# Designing an antibody Fv against YheU

The target is YheU, a small UPF0270 family protein from Salmonella arizonae. The site is mostly helical, with acidic side chains on one side and basic ones on the other.

Target sequence: MIVPWQGLSPDTLDNLIESFVLREGTDYGEHERSLEQKVADVKRQLQSGEAVLVWSELHETVNIMPKKQFRD

Starting Fv: VH: EVQLVQSGAEVKKPGSSVKVSCKASGGSINNRAISWVRQAPGQGLEWMGVINTNDGNTNYAQKFQGRVTITADESTSTAYMELSSLRSEDTAVYYCARGSTPSSSIYSWGQGTLVTVSS VL: NFMLTQPHSVSESPGKTVTISCTRSSGNIGDDFVQWYQQRPGSAPTTVIYEDINRPSGVPDRFSGSIDSSSNSASLTISGLKTEDEADYYCQSYDSSTNYLVFGGGTKLTVL

The two are predicted to dock like this:
Amino acid sequence: MIVPWQGLSPDTLDNLIESFVLREGTDYGEHERSLEQKVADVKRQLQSGEAVLVWSELHETVNIMPKKQFRD
Amino acid sequence: EVQLVQSGAEVKKPGSSVKVSCKASGGSINNRAISWVRQAPGQGLEWMGVINTNDGNTNYAQKFQGRVTITADESTSTAYMELSSLRSEDTAVYYCARGSTPSSSIYSWGQGTLVTVSS
Amino acid sequence: NFMLTQPHSVSESPGKTVTISCTRSSGNIGDDFVQWYQQRPGSAPTTVIYEDINRPSGVPDRFSGSIDSSSNSASLTISGLKTEDEADYYCQSYDSSTNYLVFGGGTKLTVL
Repeated sequence: MIVPWQGLSPDTLDNLIESFVLREGTDYGEHERSLEQKVADVKRQLQSGEAVLVWSELHETVNIMPKKQFRD
Repeated sequence: EVQLVQSGAEVKKPGSSVKVSCKASGGSINNRAISWVRQAPGQGLEWMGVINTNDGNTNYAQKFQGRVTITADESTSTAYMELSSLRSEDTAVYYCARGSTPSSSIYSWGQGTLVTVSS
Repeated sequence: NFMLTQPHSVSESPGKTVTISCTRSSGNIGDDFVQWYQQRPGSAPTTVIYEDINRPSGVPDRFSGSIDSSSNSASLTISGLKTEDEADYYCQSYDSSTNYLVFGGGTKLTVL
């Protein structure tokens, strides 16, 4: 369920976050943030605990979710 | 983890050029930033420039603009730094460094290559 | 563009705690990630902290990084000092206006 991001190598974490950012798409009608800036924002959210990495066994994917939306 | 192995020490004359290689093992240089950083004897770390292996884009510190060329060969997982018009003050240890894109973070360093420029 | 300022040297006894500061001259320290490198004499640098707070595999948990927005600085804290911690330490950040890496001038840590 929750994947401890601290146990991932920097390369693996970068790949997962980049894949997530690309799956969630581009800001519609606005081109204000680069891929690198979005990746950095996600990294800060993980560091603060505002977001967690979650493995979905059903969908066989890793998602990044707000901590407050995830129960146990 | 990814190890960076650099080419051996070089002795050069003023006015010549040097090309240092940096080969990744245990991983790839693809989709990462490769920076080159030098250190003159007794001095601190000085950033020279970077290549982003995603798109091949380079960015060079103003001090080295026009003298430095950074390239990468993805098929051999090797980056190169060439410095031309060498002077005695270019005597330094040259490091390659691999990290995130853009090159805000460095995850690993090469062992360093001593370049000595003397007449 | 900005500079990163470190104390030239710090010293402390084995077993104690030392903090090395890295102050950003303009803009906000929290806008760009800060890395910390250790360099022992005659050796290449190694990363001890990346992206403000993260330790690479193999770096002891007595090494920690932090950011203080009020002083516009980053800090490397080393607790339980050992003689092998004697080295030069460099902070590094990124200047998004130039896309350059910026290094601090380095701090010599003496353990005595």

All structures and rankings here are computed predictions, and none comes from an experiment. Binder residues carry HC (heavy chain) or LC (light chain), and residues without a prefix belong to the target. Numbering is sequential along each chain and follows no antibody scheme.

In the starting design, the first lead, HC R32 and HC R98 form salt bridges with D11, and HC Y107 lies against P10 and D14. On the basic side, LC E51 pairs with K43 and LC D52 with R44.

## Trial 1

HC P102L/Y107R with LC F33Y/D52T ranks far lower than the start. The original residues pack against both sides of the site and supply a hydrogen bond to D14 and a salt bridge to R44. The variant has no reliable pose, so the damage cannot be traced to one change.

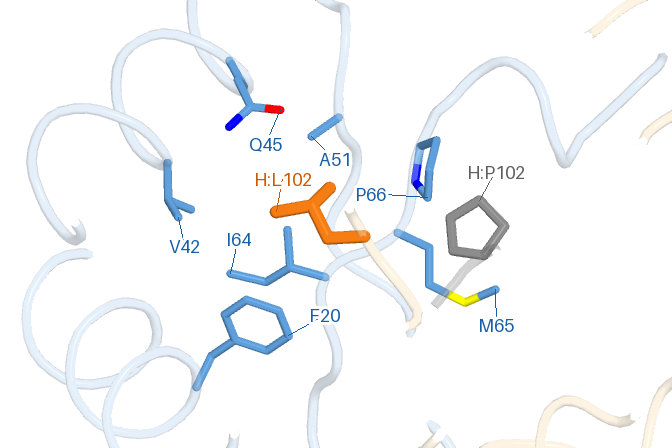
HC P102L near target F20, V42 and I64, with the old binder overlaid on the new pose, the old side chain gray, the new one orange and target residues blue. Each close-up shows one of several predicted models, with close polar atoms joined by dashes; some don't hold up in repeat predictions, and the text doesn't count them.

## Trial 2

HC N30S/T101V/P102S ranks higher and becomes the current lead. In CDR-H3, HC V101 packs against E36, which threonine only grazed. Where proline met just E36, HC S102 also reaches V39 and A40 and hydrogen-bonds to K43. Serine may help through its hydroxyl and freer backbone, though the changes are not tested separately. HC position 30 makes no lasting contact either way.

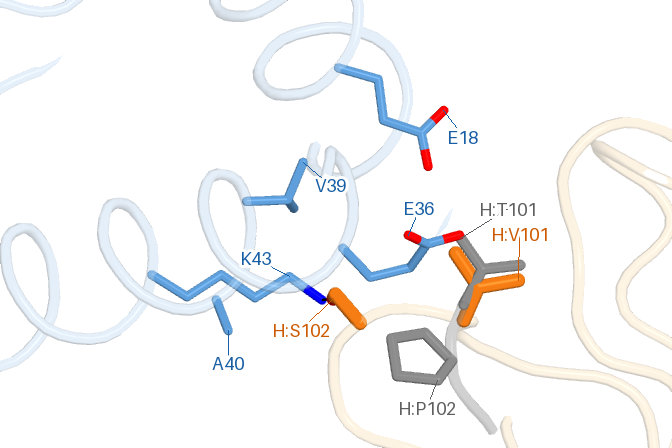
HC T101V/P102S near target E36, V39, A40 and K43, with the old binder overlaid on the new pose.

## Trial 3

HC N31Y with LC D32K/I53S ranks lower than the current lead. HC Y31 gains packing against L35, but the small LC S53 gives up most of isoleucine's contact with Q47. LC K32 brings a positive charge to the fringe of R44, and HC D55 now sits near the like-charged E36. These costs may outweigh the gains.

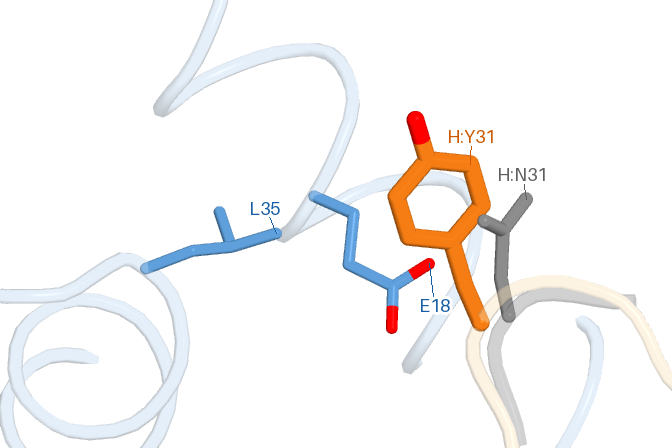
HC N31Y with target E18 and L35.

## Trial 4

With HC S104G/S105A and LC G30R/D32S, the design ranks higher, and all four changes carry forward. The contacts do not explain why. Neither HC position engages the target steadily, LC position 32 still only brushes R44, and LC R30 makes the same backbone hydrogen bond to R44 as glycine did.

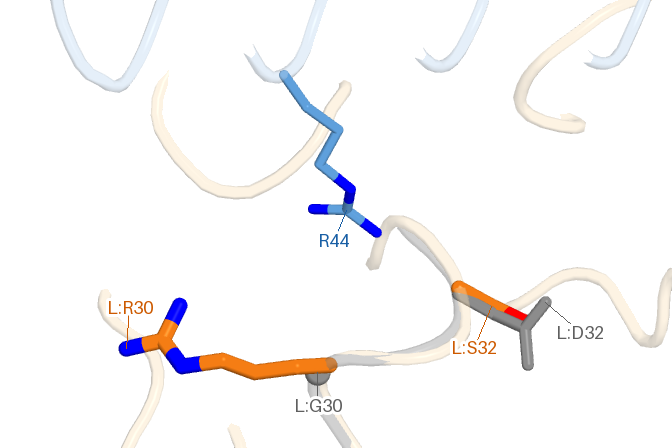
LC G30R/D32S beside target R44.

## Trial 5

HC V101T/S102P with LC R30G ranks far lower. HC P102 keeps E36 and V39 but loses A40 and the hydrogen bond to K43. LC G30 slips from R44, LC D52 loses its salt bridge there, and LC F33 leaves A40 and K43, suggesting a general loosening on the basic side.

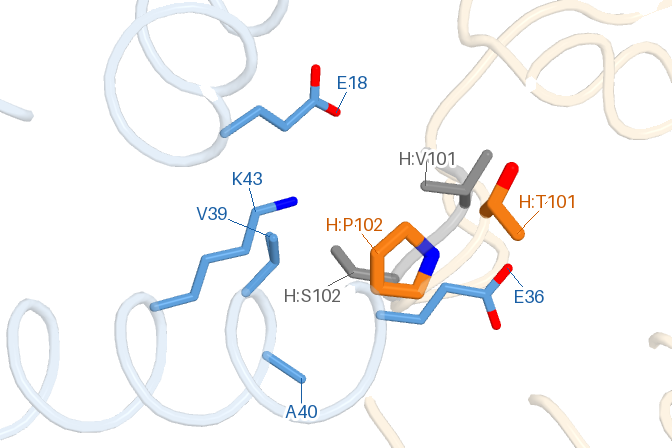
HC V101T/S102P with target E36, V39, A40 and K43.

## Trial 6

Combining HC S102L/Y107R with LC S32Y/I53T ranks far lower. No dependable pose emerges to show what replaces the old hydrogen bonds to K43 and D14 or the packing against Q47. Trial 1 introduces the same HC leucine and arginine, so either or both may be responsible.

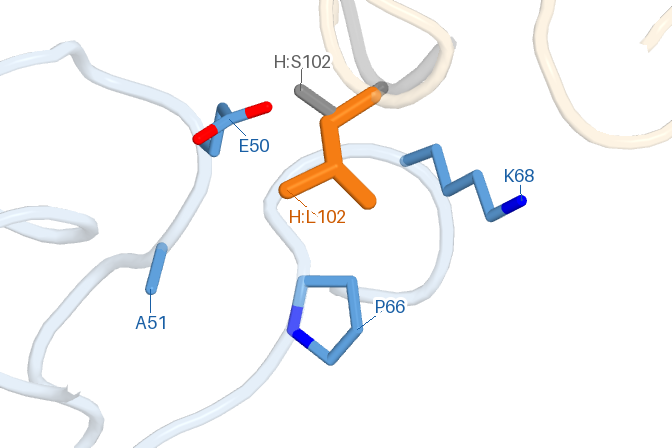
HC S102L near target E50, A51, P66 and K68, with the old binder overlaid on the new pose.

## Trial 7

HC R32T/S100Y with LC R30D ranks far lower. In the current lead, HC R32 forms salt bridges with D11 and E18 and a hydrogen bond with N15, while HC S100 bonds to K43. Threonine lacks arginine's reach and charge, a plausible cause, but the new pose is too uncertain to interpret.

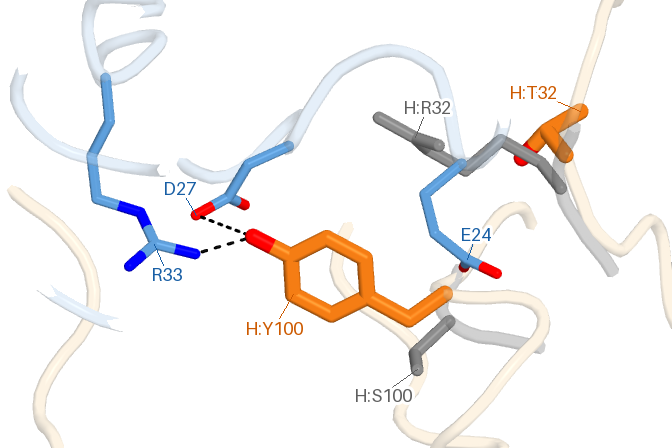
HC R32T/S100Y near target E24, D27 and R33, with the old binder overlaid on the new pose.

## Trial 8

HC R98N/S102F with LC Y50F/E51D ranks about level with the current lead and is not kept. HC F102 spreads across D14, E18, L35, E36 and V39, so a ring can fit here. However, HC N98 offers D11 a hydrogen bond in place of a salt bridge, and HC R32 loses N15 and E18. The conservative LC changes preserve contact with P10, K43 and Q47. Gains and losses may cancel.

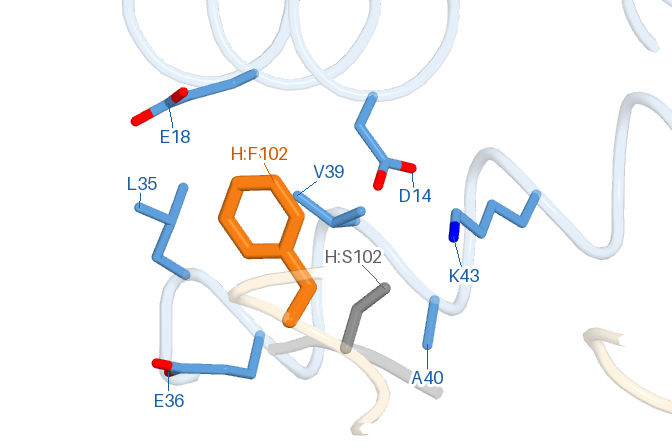
HC S102F with target D14, E18, L35, E36 and V39.

## Trial 9

A variant carrying HC S102P/G104Y/Y107R and LC S32N ranks far lower. Like the earlier designs with HC Y107R, it cannot be placed on the target with confidence. Arginine might seem a good partner for D14, but tyrosine's ring against P10 and D14 may matter more than charge.

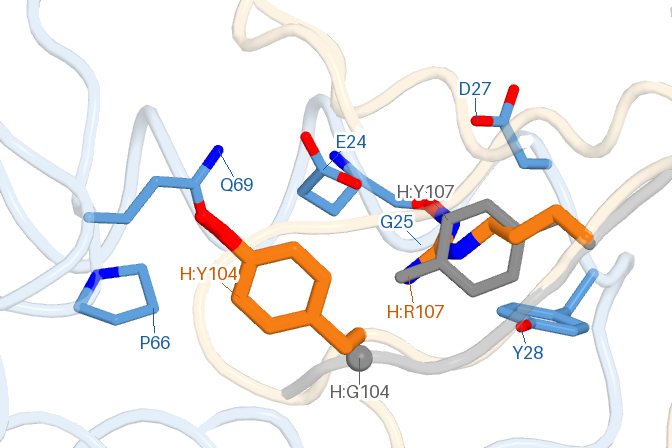
HC G104Y/Y107R near target E24, D27 and Y28, with the old binder overlaid on the new pose.

## Trial 10

HC I34L/N52D/S102P with LC R30G ranks far lower. HC N52 hydrogen-bonds to E36, whereas aspartate sets a like charge beside it. Proline again loses A40 and K43. These look the likelier causes, since LC G30 keeps the backbone bond to R44 and HC position 34 stays out of contact.

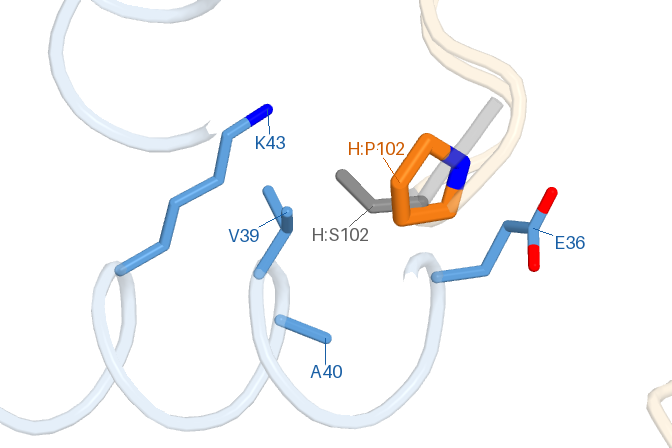
HC S102P with target E36, V39, A40 and K43.

## Trial 11

With HC N54K/V101G/S102P and LC S32N, the design ranks far lower. All three replaced HC residues contact E36, HC N54 through a hydrogen bond and the others through packing. Lysine could in principle pair with that glutamate, but there is no trustworthy pose to show it.

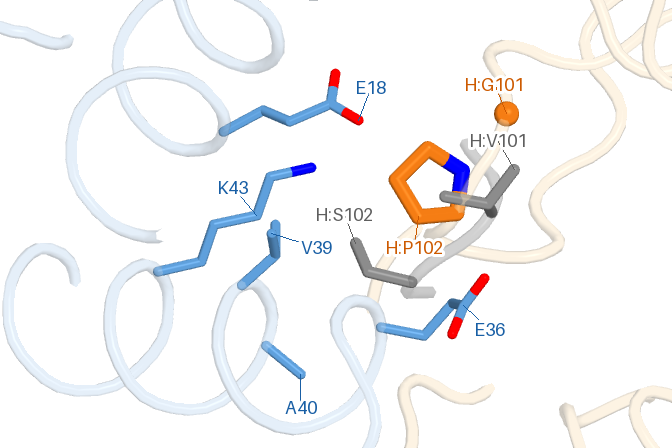
HC V101G/S102P with target E18, E36, V39 and K43.

## Trial 12

HC S28T/S103T with LC P56M/L101W ranks slightly higher and takes over as the current lead. LC M56 packs against P10, which proline did not steadily reach, and this hydrophobic contact may explain the small gain. The other changed residues touch the target little or not at all. Nearby, HC Y107 replaces HC S100 and HC S102 in hydrogen-bonding to K43, and HC S102 bonds to the E36 backbone.

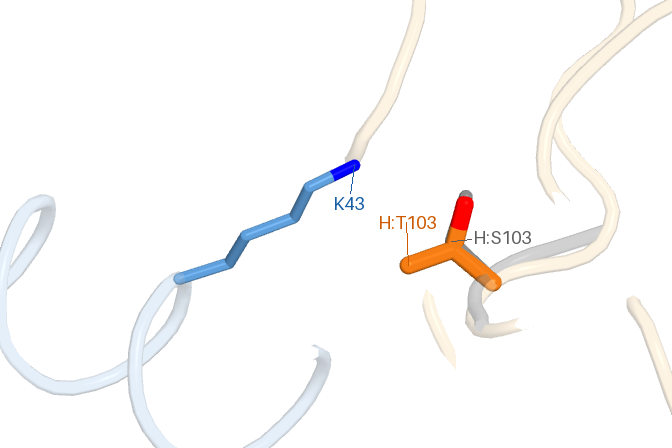
HC S103T beside target K43.

## Trial 13

LC S32N/I53T/N54K/W101L ranks lower. LC K54 gains packing against W5 and a hydrogen bond to the Q6 backbone. Meanwhile, LC N32 loses serine's backbone bond to R44, and LC T53 only skims Q47. As in trial 3, a smaller, more polar residue seems a poor substitute for LC I53.

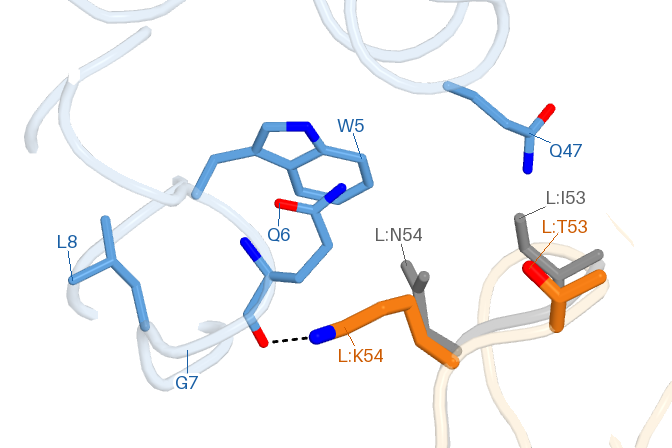
LC I53T/N54K with target W5, Q6 and Q47.

## Trial 14

HC N54S/D55N/T103S with LC N28S leaves the ranking essentially unchanged, and the current lead stays. These positions have at most glancing contact with E36 or K43, before and after. Hydrogen bonding to K43 moves back from HC Y107 to HC S100 and HC S102, suggesting that either arrangement serves.

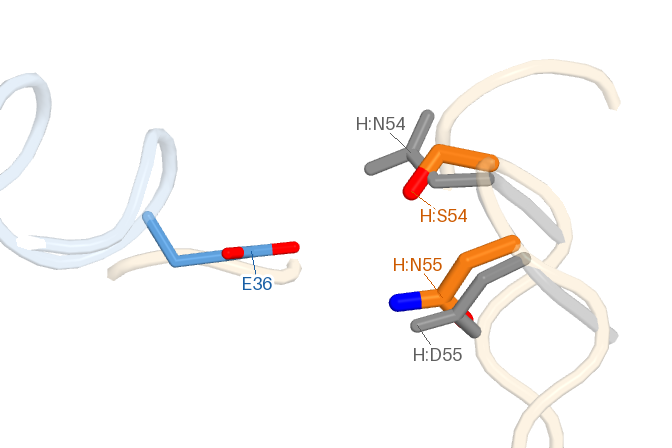
HC N54S/D55N beside target E36.

## Trial 15

HC V101T/S102P with LC M56P ranks far lower. E36 loses its packing with HC V101 and its hydrogen bonds from HC S102 and HC N52, while P10 loses the methionine. LC R30 is retained here, so a large drop does not require the LC R30G change of trials 5 and 10.

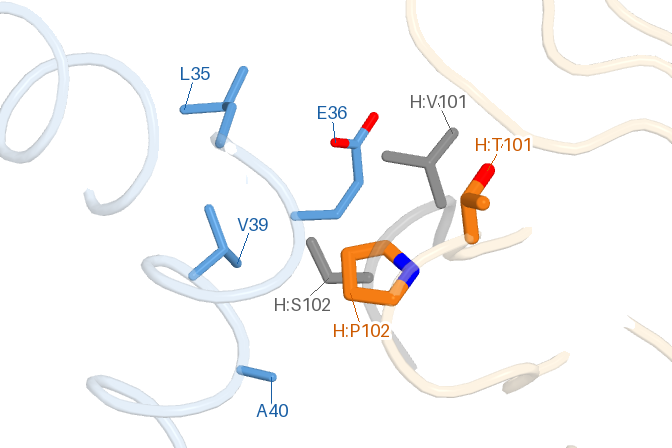
HC V101T/S102P with target L35, E36, V39 and A40.

## Trial 16

The combination of HC I29S/S102P and LC I53T ranks lower. HC S29 adds a hydrogen bond to N15, and HC N31 gains one to E18. Against that, HC P102, with neither a hydroxyl nor a backbone NH, cannot donate a bond to E36. HC N52 also loses its bond to E36, LC S32 loses its bond to R44, and contact with Q47 fades at LC T53.

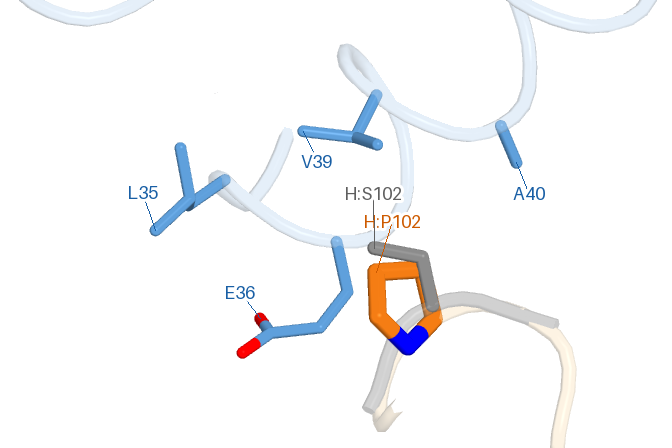
HC S102P with target L35, E36, V39 and A40.

## Trial 17

HC N52Y/V101K/S102H with LC S32H ranks about the same as the current lead and is not adopted. Contacts shift from E36 toward E18, which forms a salt bridge with HC K101 and a hydrogen bond with HC H102. The histidine also packs against L35 and V39. Losses appear to offset this: HC Y52 leaves E36, HC R32 no longer pairs with E18, and the bonds from HC Y107 to D14 and LC position 32 to R44 disappear.

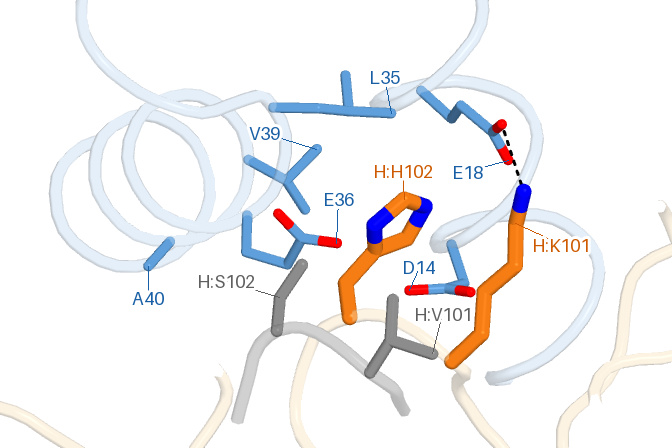
HC V101K/S102H with target E18, L35, E36 and V39.

## The best design

The lead from trial 12 is the best overall and ranks far higher than the start, with a confidently predicted interface. It carries HC S28T/N30S/T101V/P102S/S103T/S104G/S105A and LC G30R/D32S/P56M/L101W.

Final Fv: VH: EVQLVQSGAEVKKPGSSVKVSCKASGGTISNRAISWVRQAPGQGLEWMGVINTNDGNTNYAQKFQGRVTITADESTSTAYMELSSLRSEDTAVYYCARGSVSTGAIYSWGQGTLVTVSS VL: NFMLTQPHSVSESPGKTVTISCTRSSGNIRDSFVQWYQQRPGSAPTTVIYEDINRMSGVPDRFSGSIDSSSNSASLTISGLKTEDEADYYCQSYDSSTNYWVFGGGTKLTVL

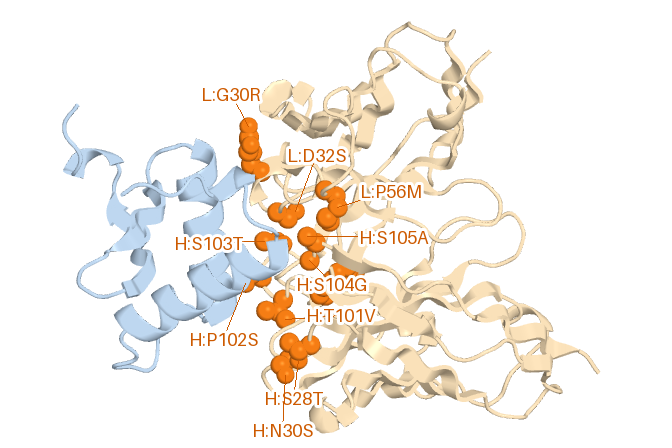
The whole final complex, with the target pale blue, the binder pale orange and side chains that differ from the start as orange spheres.

## What YheU wants from a binder

The predictions favor charges that complement each side of the site: arginines at HC 32 and HC 98 facing D11, and acids at LC 51 and LC 52 facing K43 and R44. The CDR-L1 backbone also holds R44. Aromatic and hydrophobic side chains surround these pairs, with HC Y107 on P10 and D14, LC Y50 and LC M56 on P10, LC F33 along K43 and R44, and LC I53 on Q47.

At E36, the favored arrangement is a neutral hydrogen-bond donor at HC 52, valine at HC 101 and serine at HC 102. Phenylalanine and histidine at HC 102 appear in designs that hold their rank, so small size is not essential.

The predictions argue against proline at HC 102, arginine at HC 107 (with or without leucine at HC 102) and small polar residues at LC 53. On thinner evidence, they also disfavor an acid at HC 52 and the loss of HC R32. Every trial combines several changes, so these preferences remain inferences.